# Substitutions in a minibinder against a bacterial IS200/IS605 family transposase

The target is a bacterial IS200/IS605 family transposase.

Target sequence: MAGTYSQIYIHVVFAVKGRENLIHAAWKNELYSYIAGIINLKDQKAIIINGYTDHIHCFVGLKPSMAIADLVRDIKNNSSKFVNERRWVKGKFQWQEGYGAFSYGHSQIDRVYNYILNQEEHHRKKSFKEEYFDFLKKYEIAHDQKYLFDWIE

Starting binder sequence: GFEVRIRVRGGRIRLDLSYEDDEGEILTGEFHFYDPDEEDEEIEIEIESDSVTEDQFIDLLYELTDYFVSGELTLSVILAVLEELLQ

Co-folded model of the target and the binder:
Amino acid sequence: MAGTYSQIYIHVVFAVKGRENLIHAAWKNELYSYIAGIINLKDQKAIIINGYTDHIHCFVGLKPSMAIADLVRDIKNNSSKFVNERRWVKGKFQWQEGYGAFSYGHSQIDRVYNYILNQEEHHRKKSFKEEYFDFLKKYEIAHDQKYLFDWIE
Amino acid sequence: GFEVRIRVRGGRIRLDLSYEDDEGEILTGEFHFYDPDEEDEEIEIEIESDSVTEDQFIDLLYELTDYFVSGELTLSVILAVLEELLQ
């Protein structure tokens, strides 16, 4: 009970400038570990860092006193510098301006964690999901008791 | 309920989303990005709905994230996605 009442869980996402596929399998885990280190050095809890070839997802246990924008800026500035110092990329590695950030309660942690954990599979299956949702929207799902597509239509 | 606020100034877009369930638990999302097509615009949009479910909210966040990471998130896309959700 202690700690979970005031624990804030933040999912942060940011992408490589120009959406270039620069994050290579040979060094992505070293980058993820470095990002986790930045978060932990700021006295926040890095839960999982993952991503794809062109973007990063961070799941963070955040203290209420920490501004999300400040954390994101520190992560992006220090990690881009790290990539450039390692000379993993020809030219200059940069993150795209902007970010997404989402706050969740305790009940959503497992869902968010699994979403982040499965990023490569998620992006491989995106086109199938888009076609599947088009089908459901077209035929309105009588078997989906939430009636998700009634809202869209 | 479900709430969205979109603020556009000088091409910079801040998208804020929130969902509150019947027990008062709140989920939020925010995106910050640049849309060059809106460089000369100053826009503020607020949307509310009682018909969006928690699962729909989370699915919306994932869909917007996919647009964001692919570089395709724009004001026009946000409005189209919201229109589909709220019809």

Every structure and every effect on binding described here comes from calculation rather than measurement.

## Trial 1: H32I

H32I, in the binder's third strand, is predicted to make little difference. Isoleucine keeps the backbone pairing and packing with target Y99 but gives up histidine's side-chain hydrogen bond to it, so that bond seems dispensable. The binder also shifts, and its E30 stops packing against target A101. The starting sequence remains the working design.

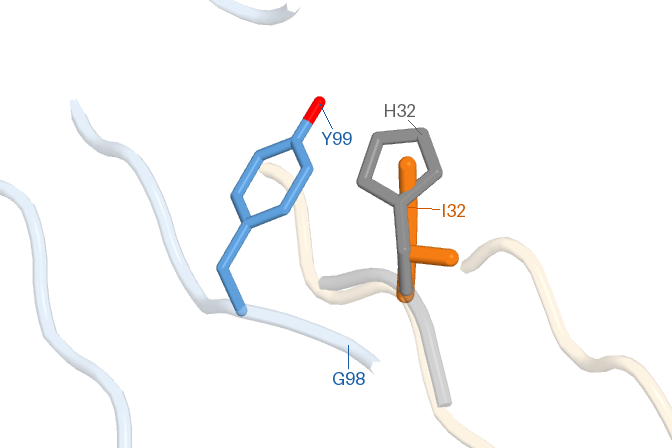
H32I beside target G98 and Y99, with the old side chain in gray, the new one in orange and target residues in blue. In every panel, a dashed line is a polar contact in that particular model; the text follows the consensus of the predictions, so the two can differ.

## Trial 2: F31H and L85I

The calculation strongly disfavors F31H with L85I, and both are dropped. Binder F31, in the third strand, rests against target G100 and F102, whereas L85, in the second helix, has no stable contact with the target. The variant cannot be placed reliably. A polar ring in a hydrophobic contact is the likelier culprit, although the two effects are not separated.

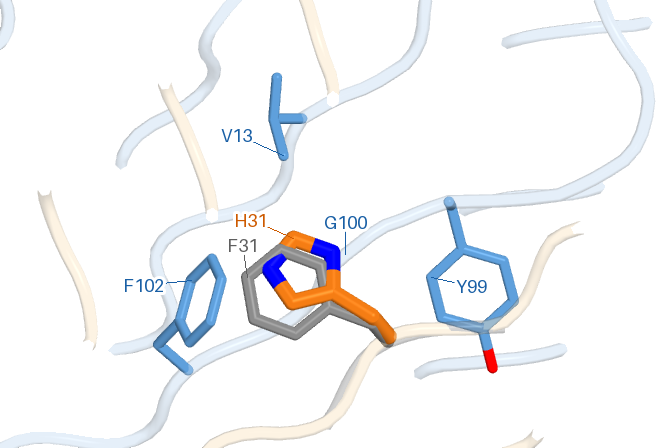
F31H among target V13, Y99, G100 and F102.

## Trial 3: E84G

E84G is predicted to be tolerated, without a gain, and is not kept. Neither glutamate nor glycine engages the target consistently from this position in the second helix, which probably explains the indifference.

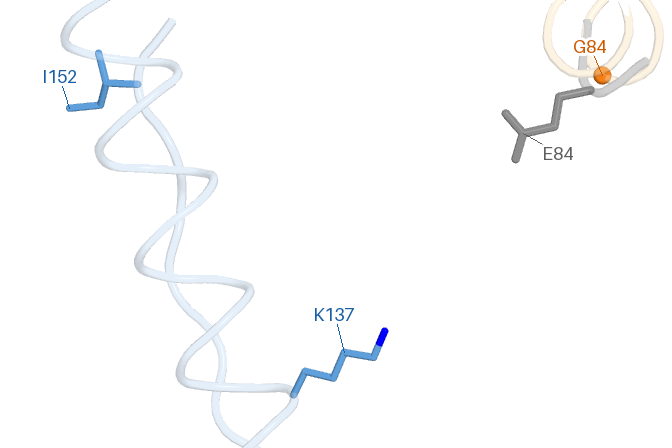
E84G with target K137 and I152.

## Trial 4: T28L and Q56F

Together, T28L and Q56F are predicted to be very damaging, so the working design stands. Binder T28, in the third strand, holds target S103 through both backbone pairing and a side-chain hydrogen bond. Q56, in the first helix, has no regular partner on the target. The variant has no dependable binding mode. Losing the hydroxyl may matter, but the new phenylalanine could also be responsible.

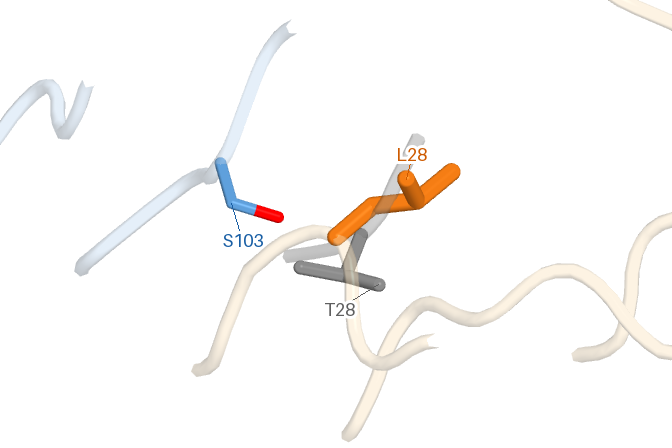
T28L beside target S103, with the variant superimposed on the earlier design's pose.

## Trial 5: F31N and L61Y

F31N with L61Y is disfavored by the calculation and set aside. In the working design, F31 from the strand and L61 from the first helix converge on target F102, with L61 also touching target Y104. Both substitutions bring polar groups into this hydrophobic cluster, a plausible cost, though the variant's placement is too uncertain to show its contacts.

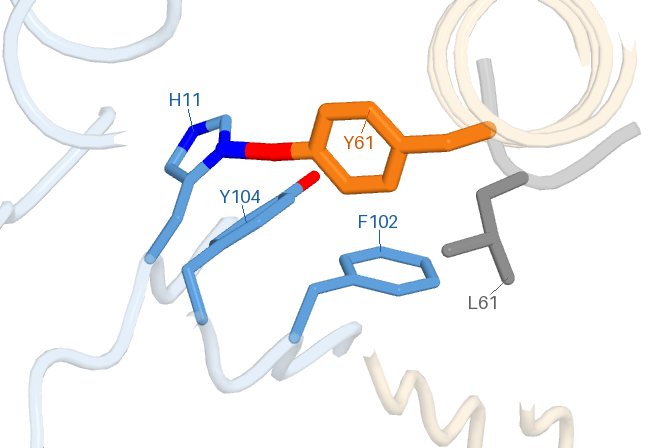
L61Y with target H11, F102 and Y104.

## Trial 6: F68M

F68M, in the first helix, is predicted to be damaging, and phenylalanine stays. Its ring lies against target V13, F14, G98 and Y99, while its backbone hydrogen-bonds to target R19. With methionine, no convincing arrangement of the complex emerges. A flexible hydrophobic chain apparently cannot stand in for the broad, rigid ring.

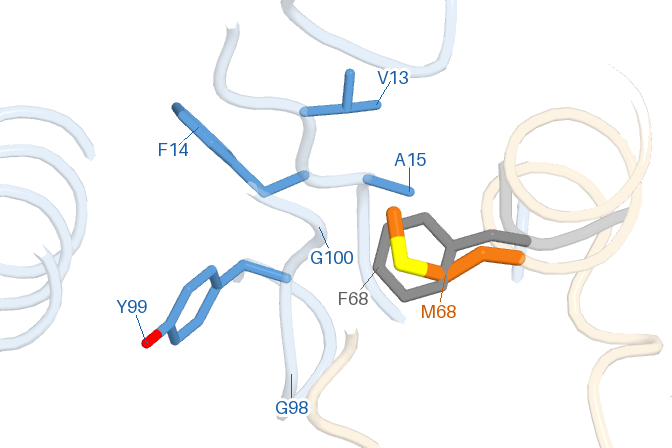
F68M among target V13, F14, A15, G98, Y99 and G100.

## Trial 7: Y34P

Y34P, in the third strand, is strongly favored by the calculation and enters the working design. Tyrosine only grazes target E97, whereas proline packs against it. Binder E30 gains packing and a hydrogen bond with target Y99, as H32 loses its side-chain bond to that residue and F68 loses contact with target F14. Proline restricts the backbone and may settle this part of the strand into a shape that suits the target.

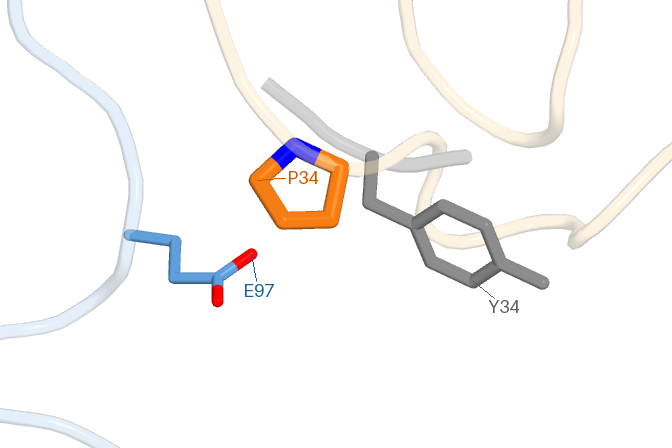
Y34P beside target E97, with the old binder superimposed on the new pose.

## Trial 8: T28E

A large predicted penalty follows T28E, and it is discarded. Glutamate preserves the backbone pairing with target S103 but loses the other hydrogen bonds to that serine, from side chain and backbone alike. New backbone bonds from binder F68 and V69 to target R19 do not compensate. The looser attachment at S103 may be what costs this variant.

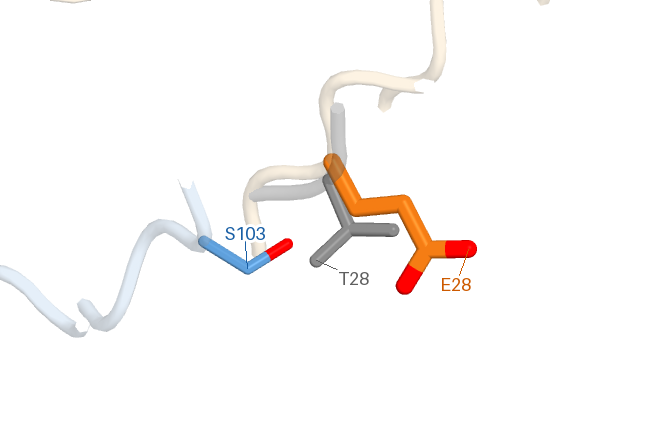
T28E beside target S103.

## Trial 9: E39D

The calculation is essentially indifferent to E39D, which is not carried forward. This loop position has no lasting target contact with either acid. Elsewhere, binder D66 gains a salt bridge to target K126, and the backbones of F68 and V69 bond to target R19. Extra contacts in a model evidently need not improve predicted binding.

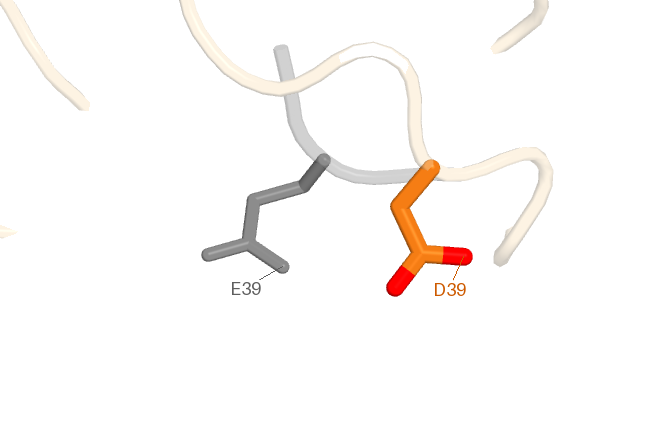
E39D, with the old binder superimposed on the new pose and no target residue near enough to draw.

## Trial 10: F2L and Y62F

F2L with Y62F is predicted to be highly advantageous, and both join the working design. Position 2, in the first strand, has no persistent target contact before or after. In the first helix, Y62 touches only target Y115, while F62 also reaches target R111 and V112. Binder D66 gains a hydrogen bond to target Y115, the F68 and V69 backbones bond to target R19, and E25 loses its bond to target S107.

Removing the hydroxyl plausibly lets the ring sit more snugly against a largely nonpolar surface. Still, neither substitution is tested alone, and F2L could contribute through the binder's fold.

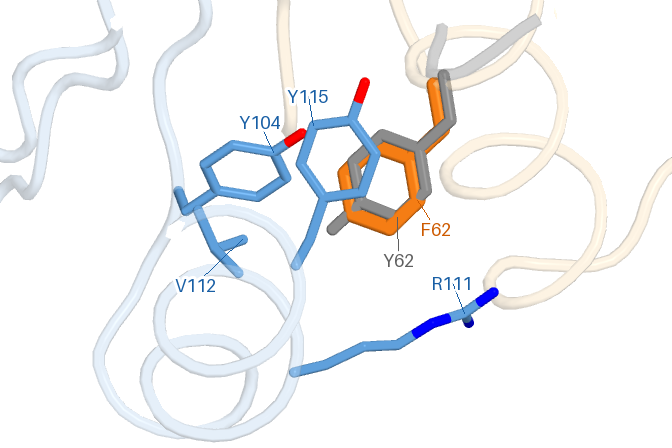
Y62F among target Y104, R111, V112 and Y115.

## Trial 11: V69A

V69A, in the first helix, is disfavored by the calculation, so valine is retained. Alanine keeps both the backbone hydrogen bond to target R19 and the contact with target H55. The unchanged partners do not explain the result, though a lone methyl group may cover the histidine less fully.

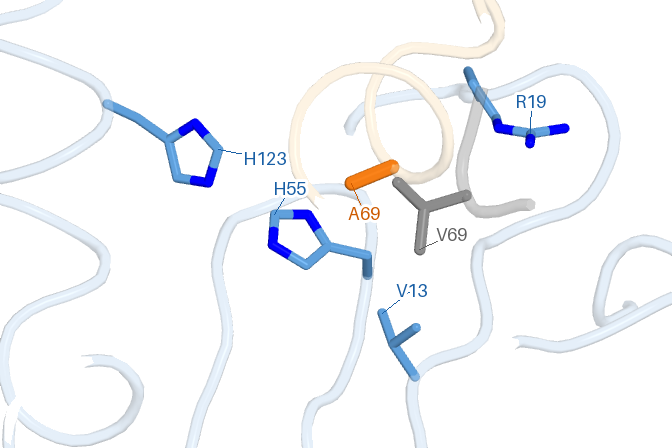
V69A with target V13, R19, H55 and H123.

## Trial 12: T65I

T65I, also in the first helix, is predicted to be damaging and is left behind. Threonine contacts target V13. Isoleucine keeps that contact and adds target F102, while binder I58 gains one with target Y104. Nothing in this added packing accounts for the loss; perhaps the site prefers a smaller or more polar residue.

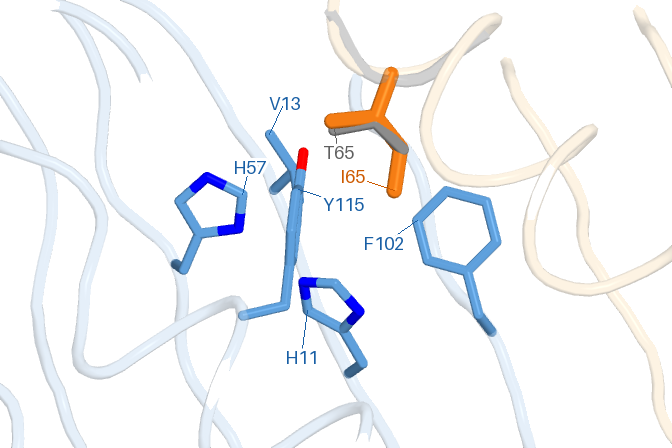
T65I among target H11, V13, H57, F102 and Y115.

## Trial 13: L85A

Predicted binding is about the same with L85A, and the working design is unchanged. Neither residue makes a stable target contact from the second helix. This tolerance points further toward F31H as the trouble in trial 2, although alanine does not tell us how isoleucine behaves.

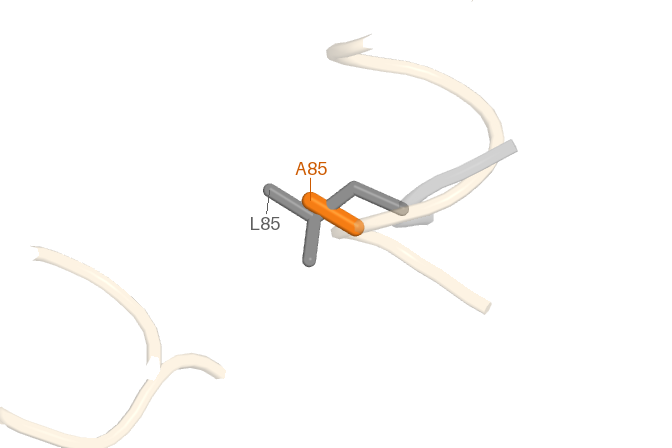
L85A, with no target residue close enough to show.

## Trial 14: T28E and H32V

The combination of T28E and H32V is predicted to be tolerated, with no clear gain, and neither is adopted. E28 again lacks threonine's side-chain bond to target S103, but this time keeps the additional backbone hydrogen bond as well as the strand pairing. V32 stays paired with target Y99 and adds packing against it.

The contrast with trial 8 shows that the cost of T28E depends on context. Valine suits β-strands and may steady this one, but F2L and Y62F are now present too, so H32V cannot take sole credit.

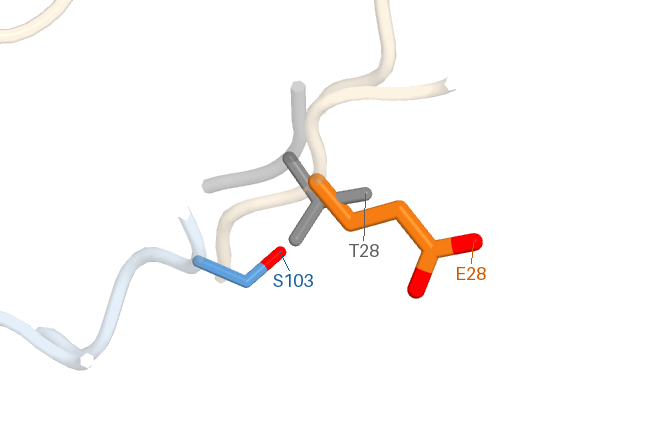
T28E next to target S103.

## Trial 15: L27T and I58E

L27T with I58E is heavily disfavored by the calculation and is dropped. In the third strand, T27 keeps leucine's contacts with target Y104 and Q108 and adds a hydrogen bond to Q108. In the first helix, E58 still lies against target Q108 and R111, adding a hydrogen bond to the former and a salt bridge to the latter. Binder D66 also picks up contact with target K126.

The new bonds may fail to repay the cost of stripping water from polar groups where hydrophobic ones previously fit. Either substitution, or both, could carry that penalty.

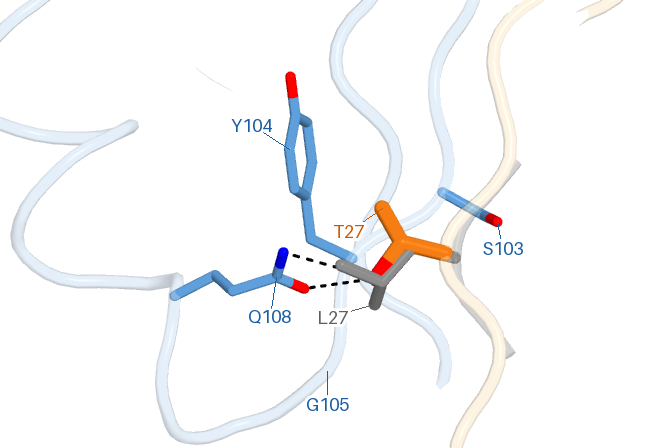
L27T with target S103, Y104, G105 and Q108.

## Trial 16: I58V and F68W

Pairing I58V with F68W is predicted to be damaging, and the working design stays as it is. V58 adds target Y104 to isoleucine's partners. W68 keeps phenylalanine's contacts and spreads onto target F14, A15 and G98. Elsewhere, binder E54 gains a hydrogen bond to target S107, and L27 loses contact with target Q108. The larger ring may strain the fit, or valine may fill its site less well, but the contacts do not settle the matter.

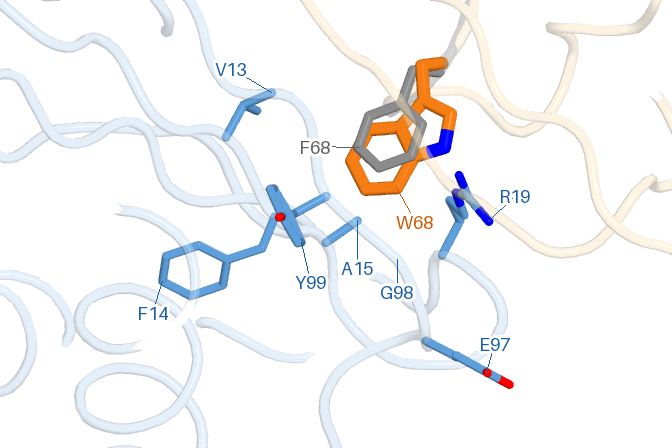
F68W among target V13, F14, A15, R19, E97, G98 and Y99.

## Trial 17: I58F

The calculation strongly disfavors I58F, so isoleucine stays. Phenylalanine retains the contacts with target Q108 and R111 and reaches Y104, while binder D66 gains a salt bridge to target K126. These gains leave the penalty unexplained. Taken with the glutamate and valine variants, the result suggests a site sensitive to shape, though only this trial changes position 58 alone.

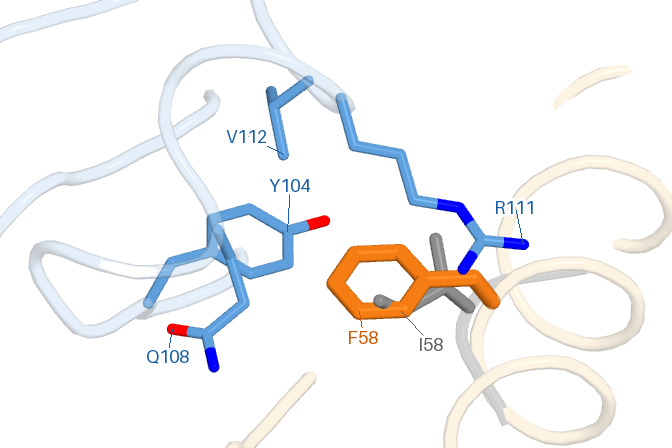
I58F with target Y104, Q108, R111 and V112, with the old binder superimposed on the new pose.

## The final design: F2L, Y34P and Y62F

The best design overall carries F2L, Y34P and Y62F. Its predicted binding is far better than that of the start, and its interface is modelled with confidence.

Final binder sequence: GLEVRIRVRGGRIRLDLSYEDDEGEILTGEFHFPDPDEEDEEIEIEIESDSVTEDQFIDLLFELTDYFVSGELTLSVILAVLEELLQ

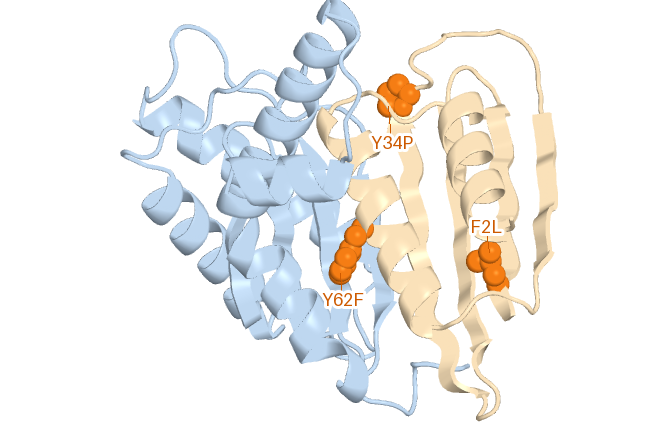
The whole final complex, with the target in pale blue, the binder in pale orange and the side chains that differ from the start as orange spheres.

## What this target wants from a binder

The predictions favor a binder strand that pairs with the target's own, joining binder positions 28, 30 and 32 to target S103, A101 and Y99. Threonine is the safest choice at 28, while 32 appears more permissive. Hydrophobic L27 and F31 cover target Y104 and F102, respectively. Proline is much preferred to tyrosine at 34, beside target E97, which also forms a salt bridge with binder R12.

Along the binder's first helix, the favored pattern is aliphatic I58 and L61, a compact threonine at 65, valine at 69, and phenylalanine at 62 and 68, with F62 tested only alongside L2. Acidic residues border this packing: E54 meets target Q108, D55 and D59 meet target R111, and D66 meets target Y115 and H122. Their importance is untested.

The calculations argue against variants that make the hydrophobic positions 27, 31, 58 and 61 more polar, although those changes all come in pairs. They also discourage enlarging 58 or 65, trimming 69, or exchanging the ring at 68 for a flexible chain. Single substitutions away from the interface, at 39, 84 and 85, offer no predicted gain. This surface appears to reward side chains of fitting size and polarity more than additional contacts.